User: The target is a CBM-cenC domain-containing protein from Chloroflexota: MPAPSPTATDTPAPSPTTNPTDTPIPQPPPSGSLIQNGGFEQGADPWQESSANGYEIVDSTNPHSGQYSAYLCGYSSCDDSISQDITVPSGSGTITVSYWWYGYTTRTAHSCRDALTVALLDSNGSVIGKLQHSCNTDAKNSWQQVSFDVTSKLSNYAGQTVTLLFNGRTASSSSVTSVFFVDDVAVSG
The starting minibinder is: MIIIHIKSAEGRILGLRPVRNPEREAEEAIEDLLEQVEAPDPKGPLSLHVGPDSDEEAAEELALRIIESFAEAGLPISDYSVKMRR

Modelled complex:
Amino acid sequence: MPAPSPTATDTPAPSPTTNPTDTPIPQPPPSGSLIQNGGFEQGADPWQESSANGYEIVDSTNPHSGQYSAYLCGYSSCDDSISQDITVPSGSGTITVSYWWYGYTTRTAHSCRDALTVALLDSNGSVIGKLQHSCNTDAKNSWQQVSFDVTSKLSNYAGQTVTLLFNGRTASSSSVTSVFFVDDVAVSG
Amino acid sequence: MIIIHIKSAEGRILGLRPVRNPEREAEEAIEDLLEQVEAPDPKGPLSLHVGPDSDEEAAEELALRIIESFAEAGLPISDYSVKMRR
Repeated sequence: MPAPSPTATDTPAPSPTTNPTDTPIPQPPPSGSLIQNGGFEQGADPWQESSANGYEIVDSTNPHSGQYSAYLCGYSSCDDSISQDITVPSGSGTITVSYWWYGYTTRTAHSCRDALTVALLDSNGSVIGKLQHSCNTDAKNSWQQVSFDVTSKLSNYAGQTVTLLFNGRTASSSSVTSVFFVDDVAVSG
Repeated sequence: MIIIHIKSAEGRILGLRPVRNPEREAEEAIEDLLEQVEAPDPKGPLSLHVGPDSDEEAAEELALRIIESFAEAGLPISDYSVKMRR
């Protein structure tokens, strides 16, 4: 039996998660995401915003966490989007897209007139896979968390750039419409 | 276009009303918002988003008219904001 070394060297691996200043600061979205600025707290960059009527999408009207979220629509004949390019990992791990969304509608129609569509697009803008298509009839006036395993959808895209797109569209109307909010977007892989 | 939002103190959306012409639509918009917002207590913030074809001064006037009408209806709104978007 070897004499035990008096040198105790096995300190548990430290958790170097924070600097010495552990003051309360609004937490950023979970680190390790392939999406930058998923909580929208840093303004729009690097998200690409598009609005047929010239609205900025990152907005402070209805955040899930922090001060900001993505605001899509809230007016008739809307075509509003926010998107970000991601590079698909080359590893064999699971790729998951998650976010919170909130739908509110003043429309009473029983048909789909207004919709939130969430999709992955290839470099030509073609749909690789649709993650969500929710209508005015699906609006719950509350924050809903969703999570999608997109590994199989992206199986042929390792190392390539794909786009995560959130799009809102609303039909024409004089006074009724829908609004969709998105916050705390993360892509793990 | 001016987009009007009213929220409860808990952060739920209680009212949503887009307005293209505030001078012509103000009374109808206020009536619609009063119908959407039953008597929840307390009221949260009012916010107006002002698109590129709309006037910030008209949105401020509309916000104050909404607040006054809601107060007369017993539904006071504690604060408001007008946001230029574009």
How does it sit?

Model: All structures and binding outcomes here are computed, not measured. The binder's first two strands and their connecting loop supply most contacts. Its I3 lies against target Y55, G74 and Y75, I13 against target Y102, Y104 and F181, and L16 against target G74, Y104, T177 and V179. Each candidate is compared with the template, the best design so far.

User: Is predicted binding stronger or weaker with R17K/R20F?

Model: Much weaker, with no reliable pose. Binder R17 rests on target S175, and R20 hydrogen-bonds to target S76. Phenylalanine's side chain cannot make that bond, which may contribute.

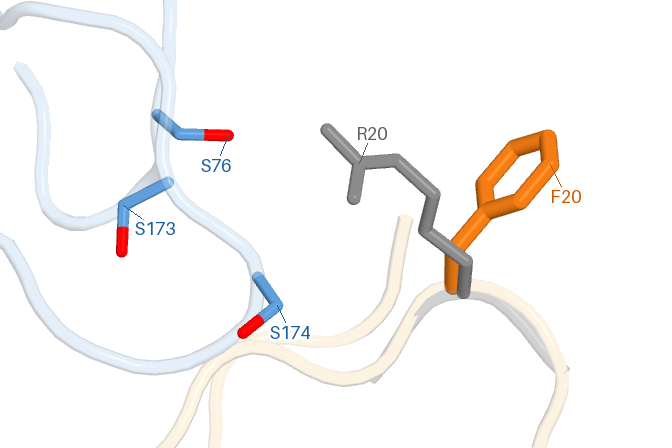
R20F near target S76, S173 and S174, overlaid on the earlier pose, with the old side chain gray, the new one orange and target residues blue. Dashes in these pictures mark polar contacts in a single prediction; some don't hold up in repeat predictions, and the text doesn't count them.

User: Does I3E/L16Q push predicted affinity up or down?

Model: Far down, and the placement becomes uncertain. Both original side chains cover tyrosine-rich target surface, where burying glutamate and glutamine is probably costly.

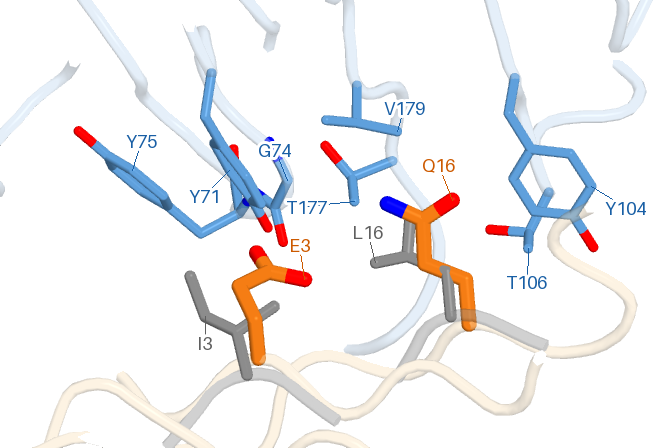
I3E/L16Q overlaid on the earlier pose, near target Y75, Y104 and V179.

User: Is modelled binding impaired by H5Y/D32L/R85L?

Model: Yes, severely; no dependable complex emerges. The substitutions remove binder H5, which hydrogen-bonds to target Y71, and R85, which forms a salt bridge with target D59. Either loss could matter, whereas binder D32 only grazes target S175.

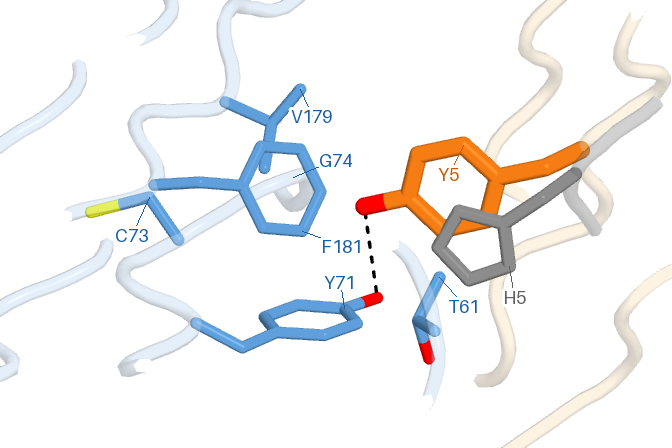
H5Y near target T61, Y71 and F181.

User: Is I13F/R86K expected to bind less well than the template?

Model: No, far better, so both substitutions carry forward. Binder F13 keeps isoleucine's packing against target Y102, Y104 and F181 and adds N62. A broad nonpolar ring plausibly suits this aromatic cluster. Binder position 86 stays marginal, though its share isn't isolated.

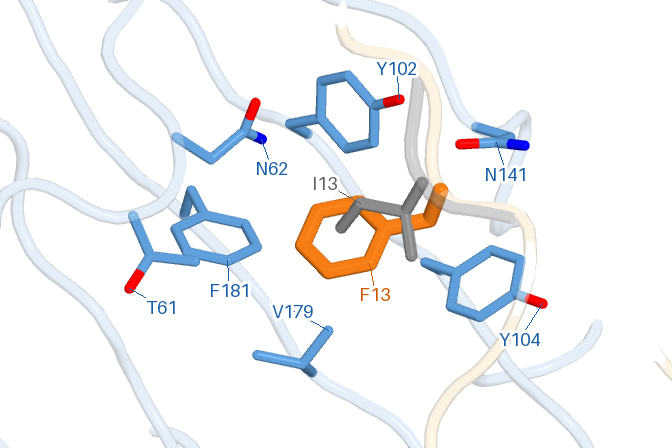
I13F among target N62, Y102, Y104 and F181.

User: Which word fits predicted binding with K83I/R85M, stronger or weaker?

Model: Weaker, by a wide margin. In the new template, binder K83 forms a salt bridge with target D59, and R85 hydrogen-bonds to target E56 and Y71. The uncharged replacements lose these links, though M85 still touches target Y55. This patch seems to favor polar partners.

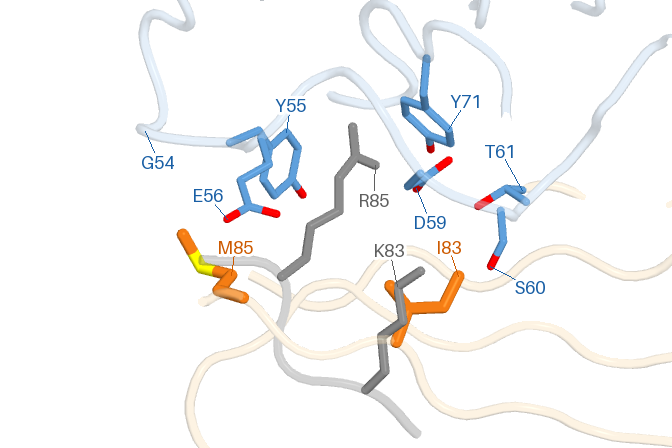
K83I/R85M near target Y55, E56, D59 and Y71.

User: Which way does F13Y/L16Y move computed affinity?

Model: Sharply down, without a credible pose. Tyrosine adds a hydroxyl at binder position 13 and considerable bulk at 16. Either might disturb the packing around target Y104.

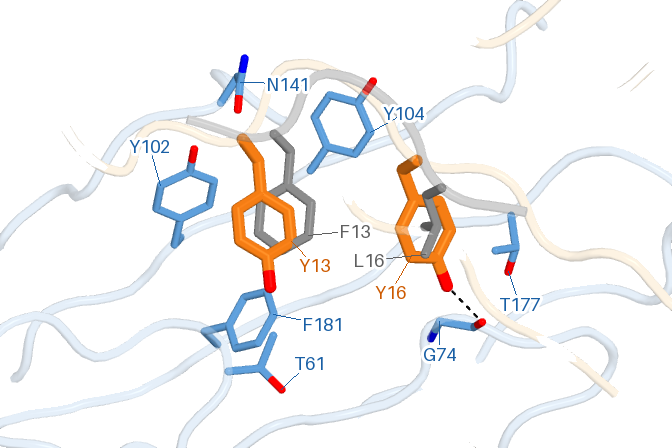
F13Y/L16Y near target Y102, Y104, T177 and F181.

User: Does I3F/R12K/E25Q impair predicted binding?

Model: Yes. Binder F3 keeps isoleucine's partners, K12 bonds to the target N141 backbone, and Q25 loses a faint touch on target S174. Binder M1's backbone bond to target Y55 and L16's contact with target G74 disappear, but the contacts don't clearly explain the decline.

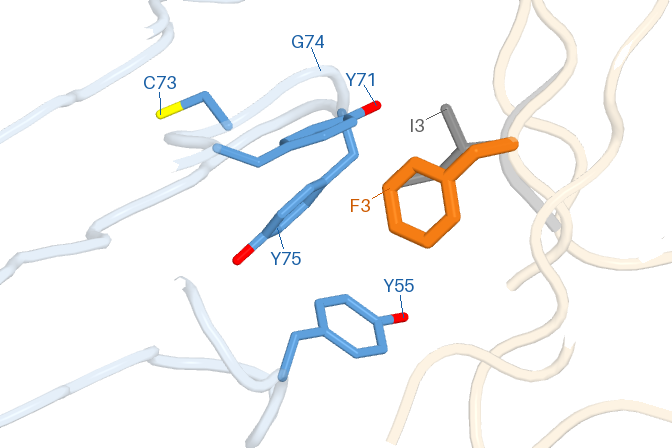
I3F beside target Y55, G74 and Y75.

User: Does R12N/R17T bind less well than the template in the prediction?

Model: Yes, less well. Binder N12 gains hydrogen bonds to target Y102 and the N141 backbone, while T17 loses arginine's contact with target S175. That loss, or removing two positive charges, may outweigh the new bonds.

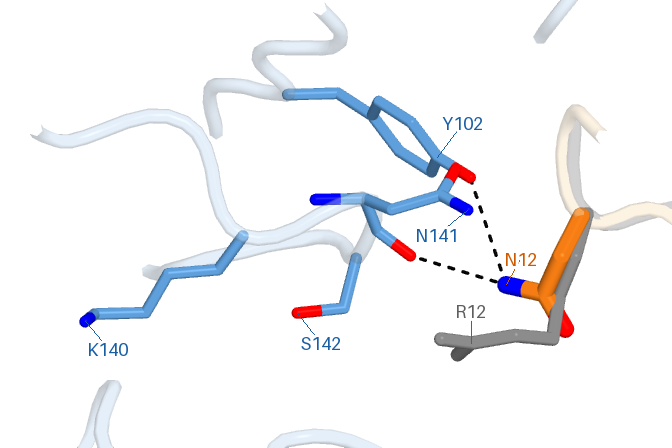
R12N near target Y102 and N141.

User: Is R12Q/R17H/R85V predicted to bind more strongly or more weakly?

Model: Far more weakly. Binder Q12 bonds to the target N141 backbone, and H17 still meets target S175. V85 keeps target Y55 but loses E56 and Y71, making arginine's missing reach and hydrogen bonds a plausible cause.

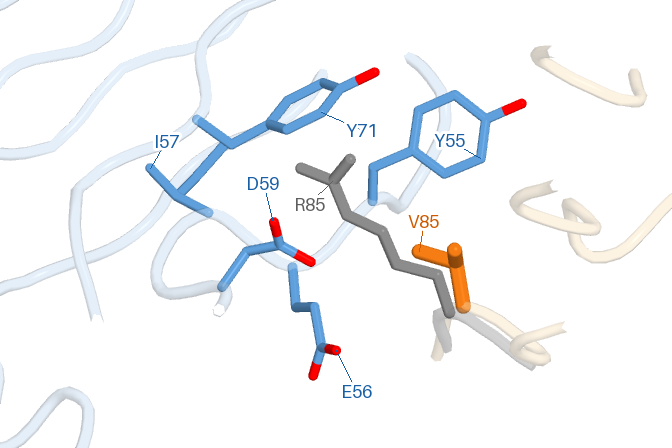
R85V near target Y55, E56 and Y71.

User: What's your view of I3N/P18S: expected affinity up or down?

Model: Steeply down. Binder N3 hydrogen-bonds to target Y55 but gives up isoleucine's packing, while S18 keeps target Y75 and loses T177. One polar bond apparently cannot replace that nonpolar contact.

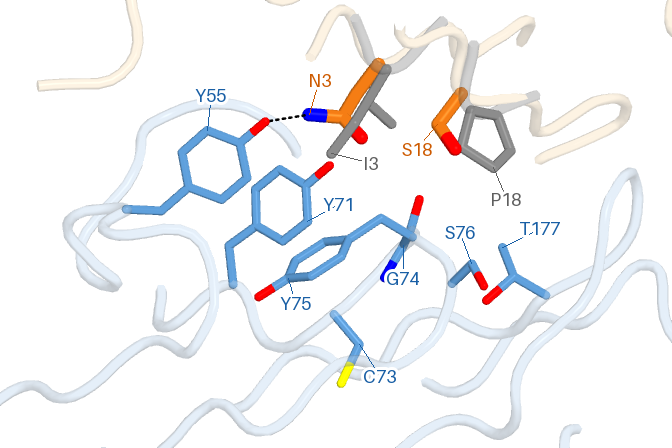
I3N/P18S near target Y55, Y75 and T177.

User: Does modelled binding suffer with F13H/E25L/Q36M?

Model: Yes, badly, and no convincing pose remains. Binder E25 and Q36 only brush the target, so suspicion falls on position 13, where a smaller, polar ring may suit the target's aromatic cluster poorly.

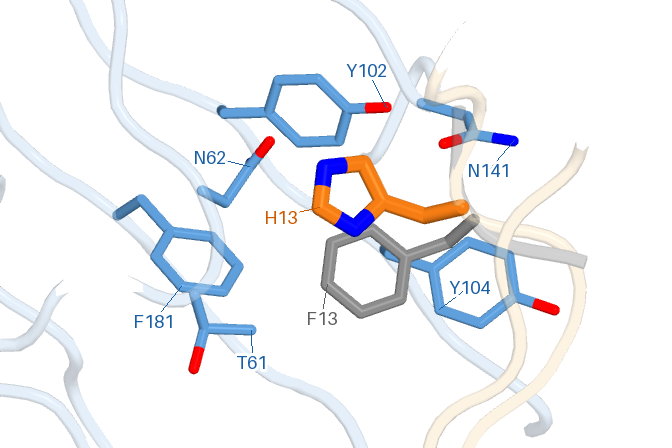
F13H overlaid on the earlier pose, near target Y102, Y104 and F181.

User: Is M1L/F13M/E25G expected to trail the template?

Model: Yes, by far. Binder M13 keeps target Y102 and Y104 but loses N62 and F181, suggesting that methionine fills the site less fully. Binder L1 packs against target Y55 without the earlier backbone bond, G25 makes no lasting contact, and R85 loses its bond to target E56.

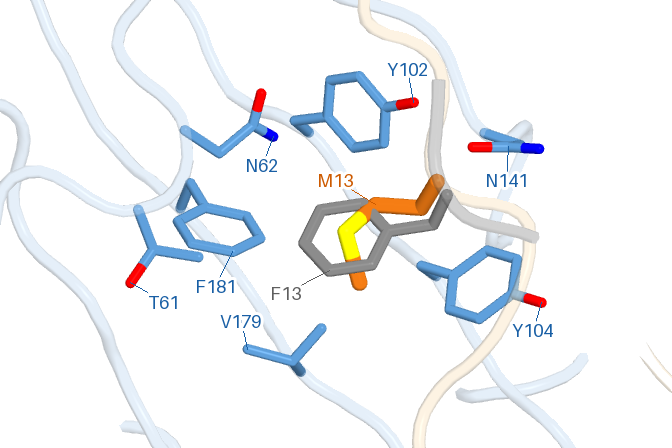
F13M near target N62, Y102, Y104 and F181.

User: Is computed binding stronger or weaker for I3W/L14M?

Model: Much weaker. Binder W3 keeps target Y55 and bonds to Y71, but leaves G74 and Y75, perhaps because its double ring is too large there. Binder M14 preserves the backbone bond to target Y104.

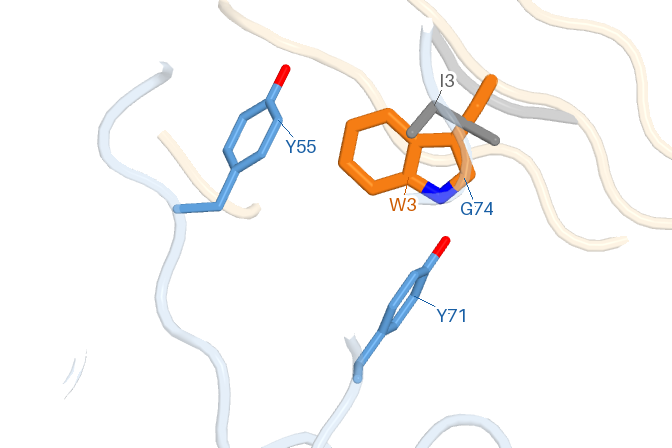
I3W near target Y55, Y71 and G74, with the old binder overlaid on the new pose.

User: Does I3H/L14V/L64R raise or lower predicted affinity?

Model: It raises it, and all three substitutions enter the template. Binder H3 hydrogen-bonds to target Y55 while packing against Y55 and Y75, a combination that may explain the gain. Binder V14 keeps the backbone bond to target Y104, and R64 has no stable target contact. Binder G15 and D53 gain bonds to target Y104 and Y55 respectively, while M1 and H49 lose theirs. No single substitution can take the credit.

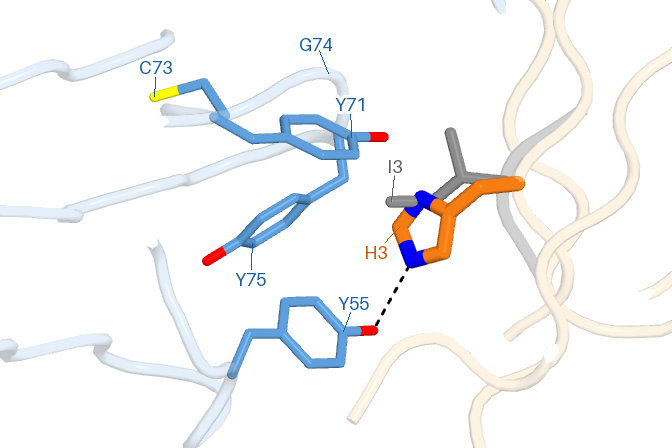
I3H beside target Y55, Y71 and Y75.

User: Is predicted binding impaired by R12Q/D41E/H49F?

Model: Yes, heavily. Binder Q12 retains the bond to the target N141 backbone, E41 stays off the interface, and F49 gains contact with target T61. Elsewhere, binder D53 and K83 lose bonds to target Y55 and S60, and Q36 leaves target T106. These indirect losses may matter, but their cause is unclear.

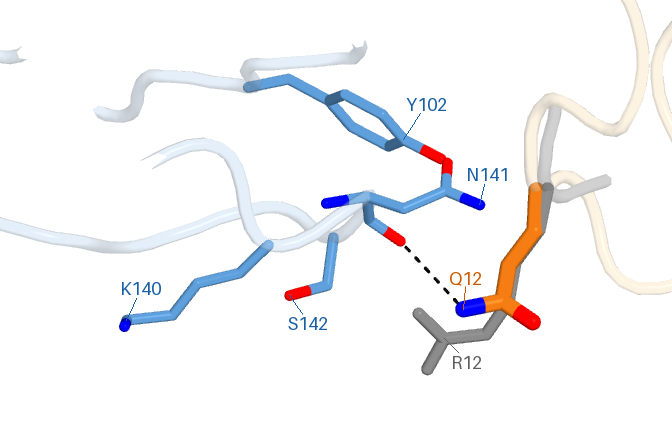
R12Q near target Y102 and N141.

User: Is H3R/K7R/F13V modelled to bind less well than the template?

Model: Yes, far less well. Binder R3 touches more target residues but loses histidine's bond to target Y55, while R7 keeps lysine's bonds to target T61 and N62. Binder V13, like methionine, misses target N62 and F181, again suggesting an underfilled site.

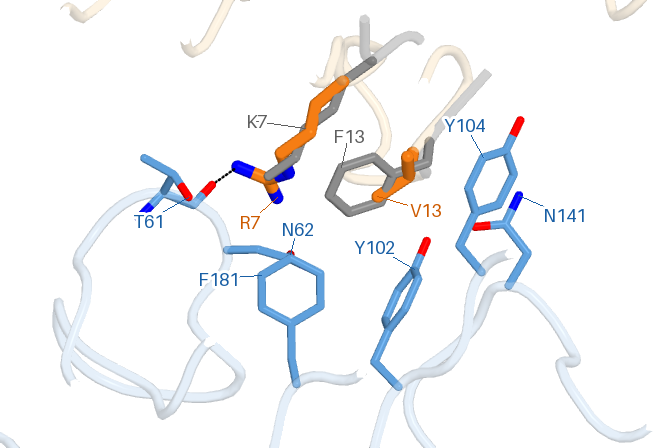
K7R/F13V near target T61, N62, Y102 and F181.

User: Which design is best overall, and what does this target want?

Model: The best carries I3H/I13F/L14V/L64R/R86K and is predicted to bind far better than the start, with a confidently modelled interface: MIHIHIKSAEGRFVGLRPVRNPEREAEEAIEDLLEQVEAPDPKGPLSLHVGPDSDEEAAEELARRIIESFAEAGLPISDYSVKMRK

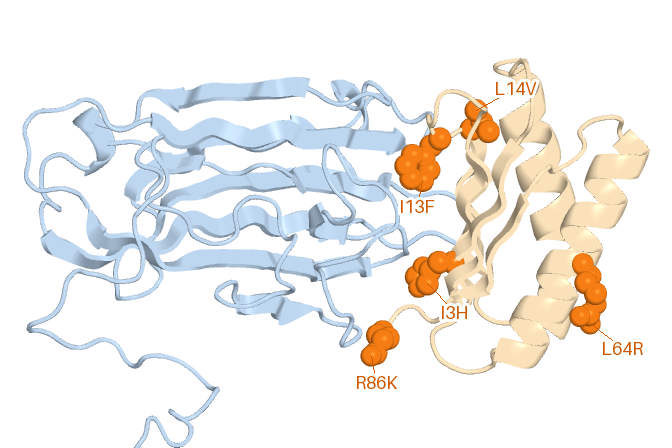
The final complex, with the target pale blue, the binder pale orange and side chains that differ from the start as orange spheres.

The predictions favor phenylalanine at binder position 13, against target Y102, Y104 and F181, and a compact ring that both packs and hydrogen-bonds at position 3, where histidine meets target Y55 and Y75. Binder L16 and P18 supply nonpolar packing around target T177, and the backbone at 14 and 15 bonds to target Y104.

They also favor keeping the binder's surrounding polar side chains: H5 at target Y71, K7 at target T61 and N62, R12 at target N141, R17 at target S175, K83 at target S60, and R85, which in this design bonds to target Y71 and forms a salt bridge with D80.

The predictions argue against smaller or more polar residues at binder position 13, very bulky or acidic ones at 3, polar or larger ones at 16, and nonpolar ones at 85. Every candidate combines substitutions, so these preferences remain inferences.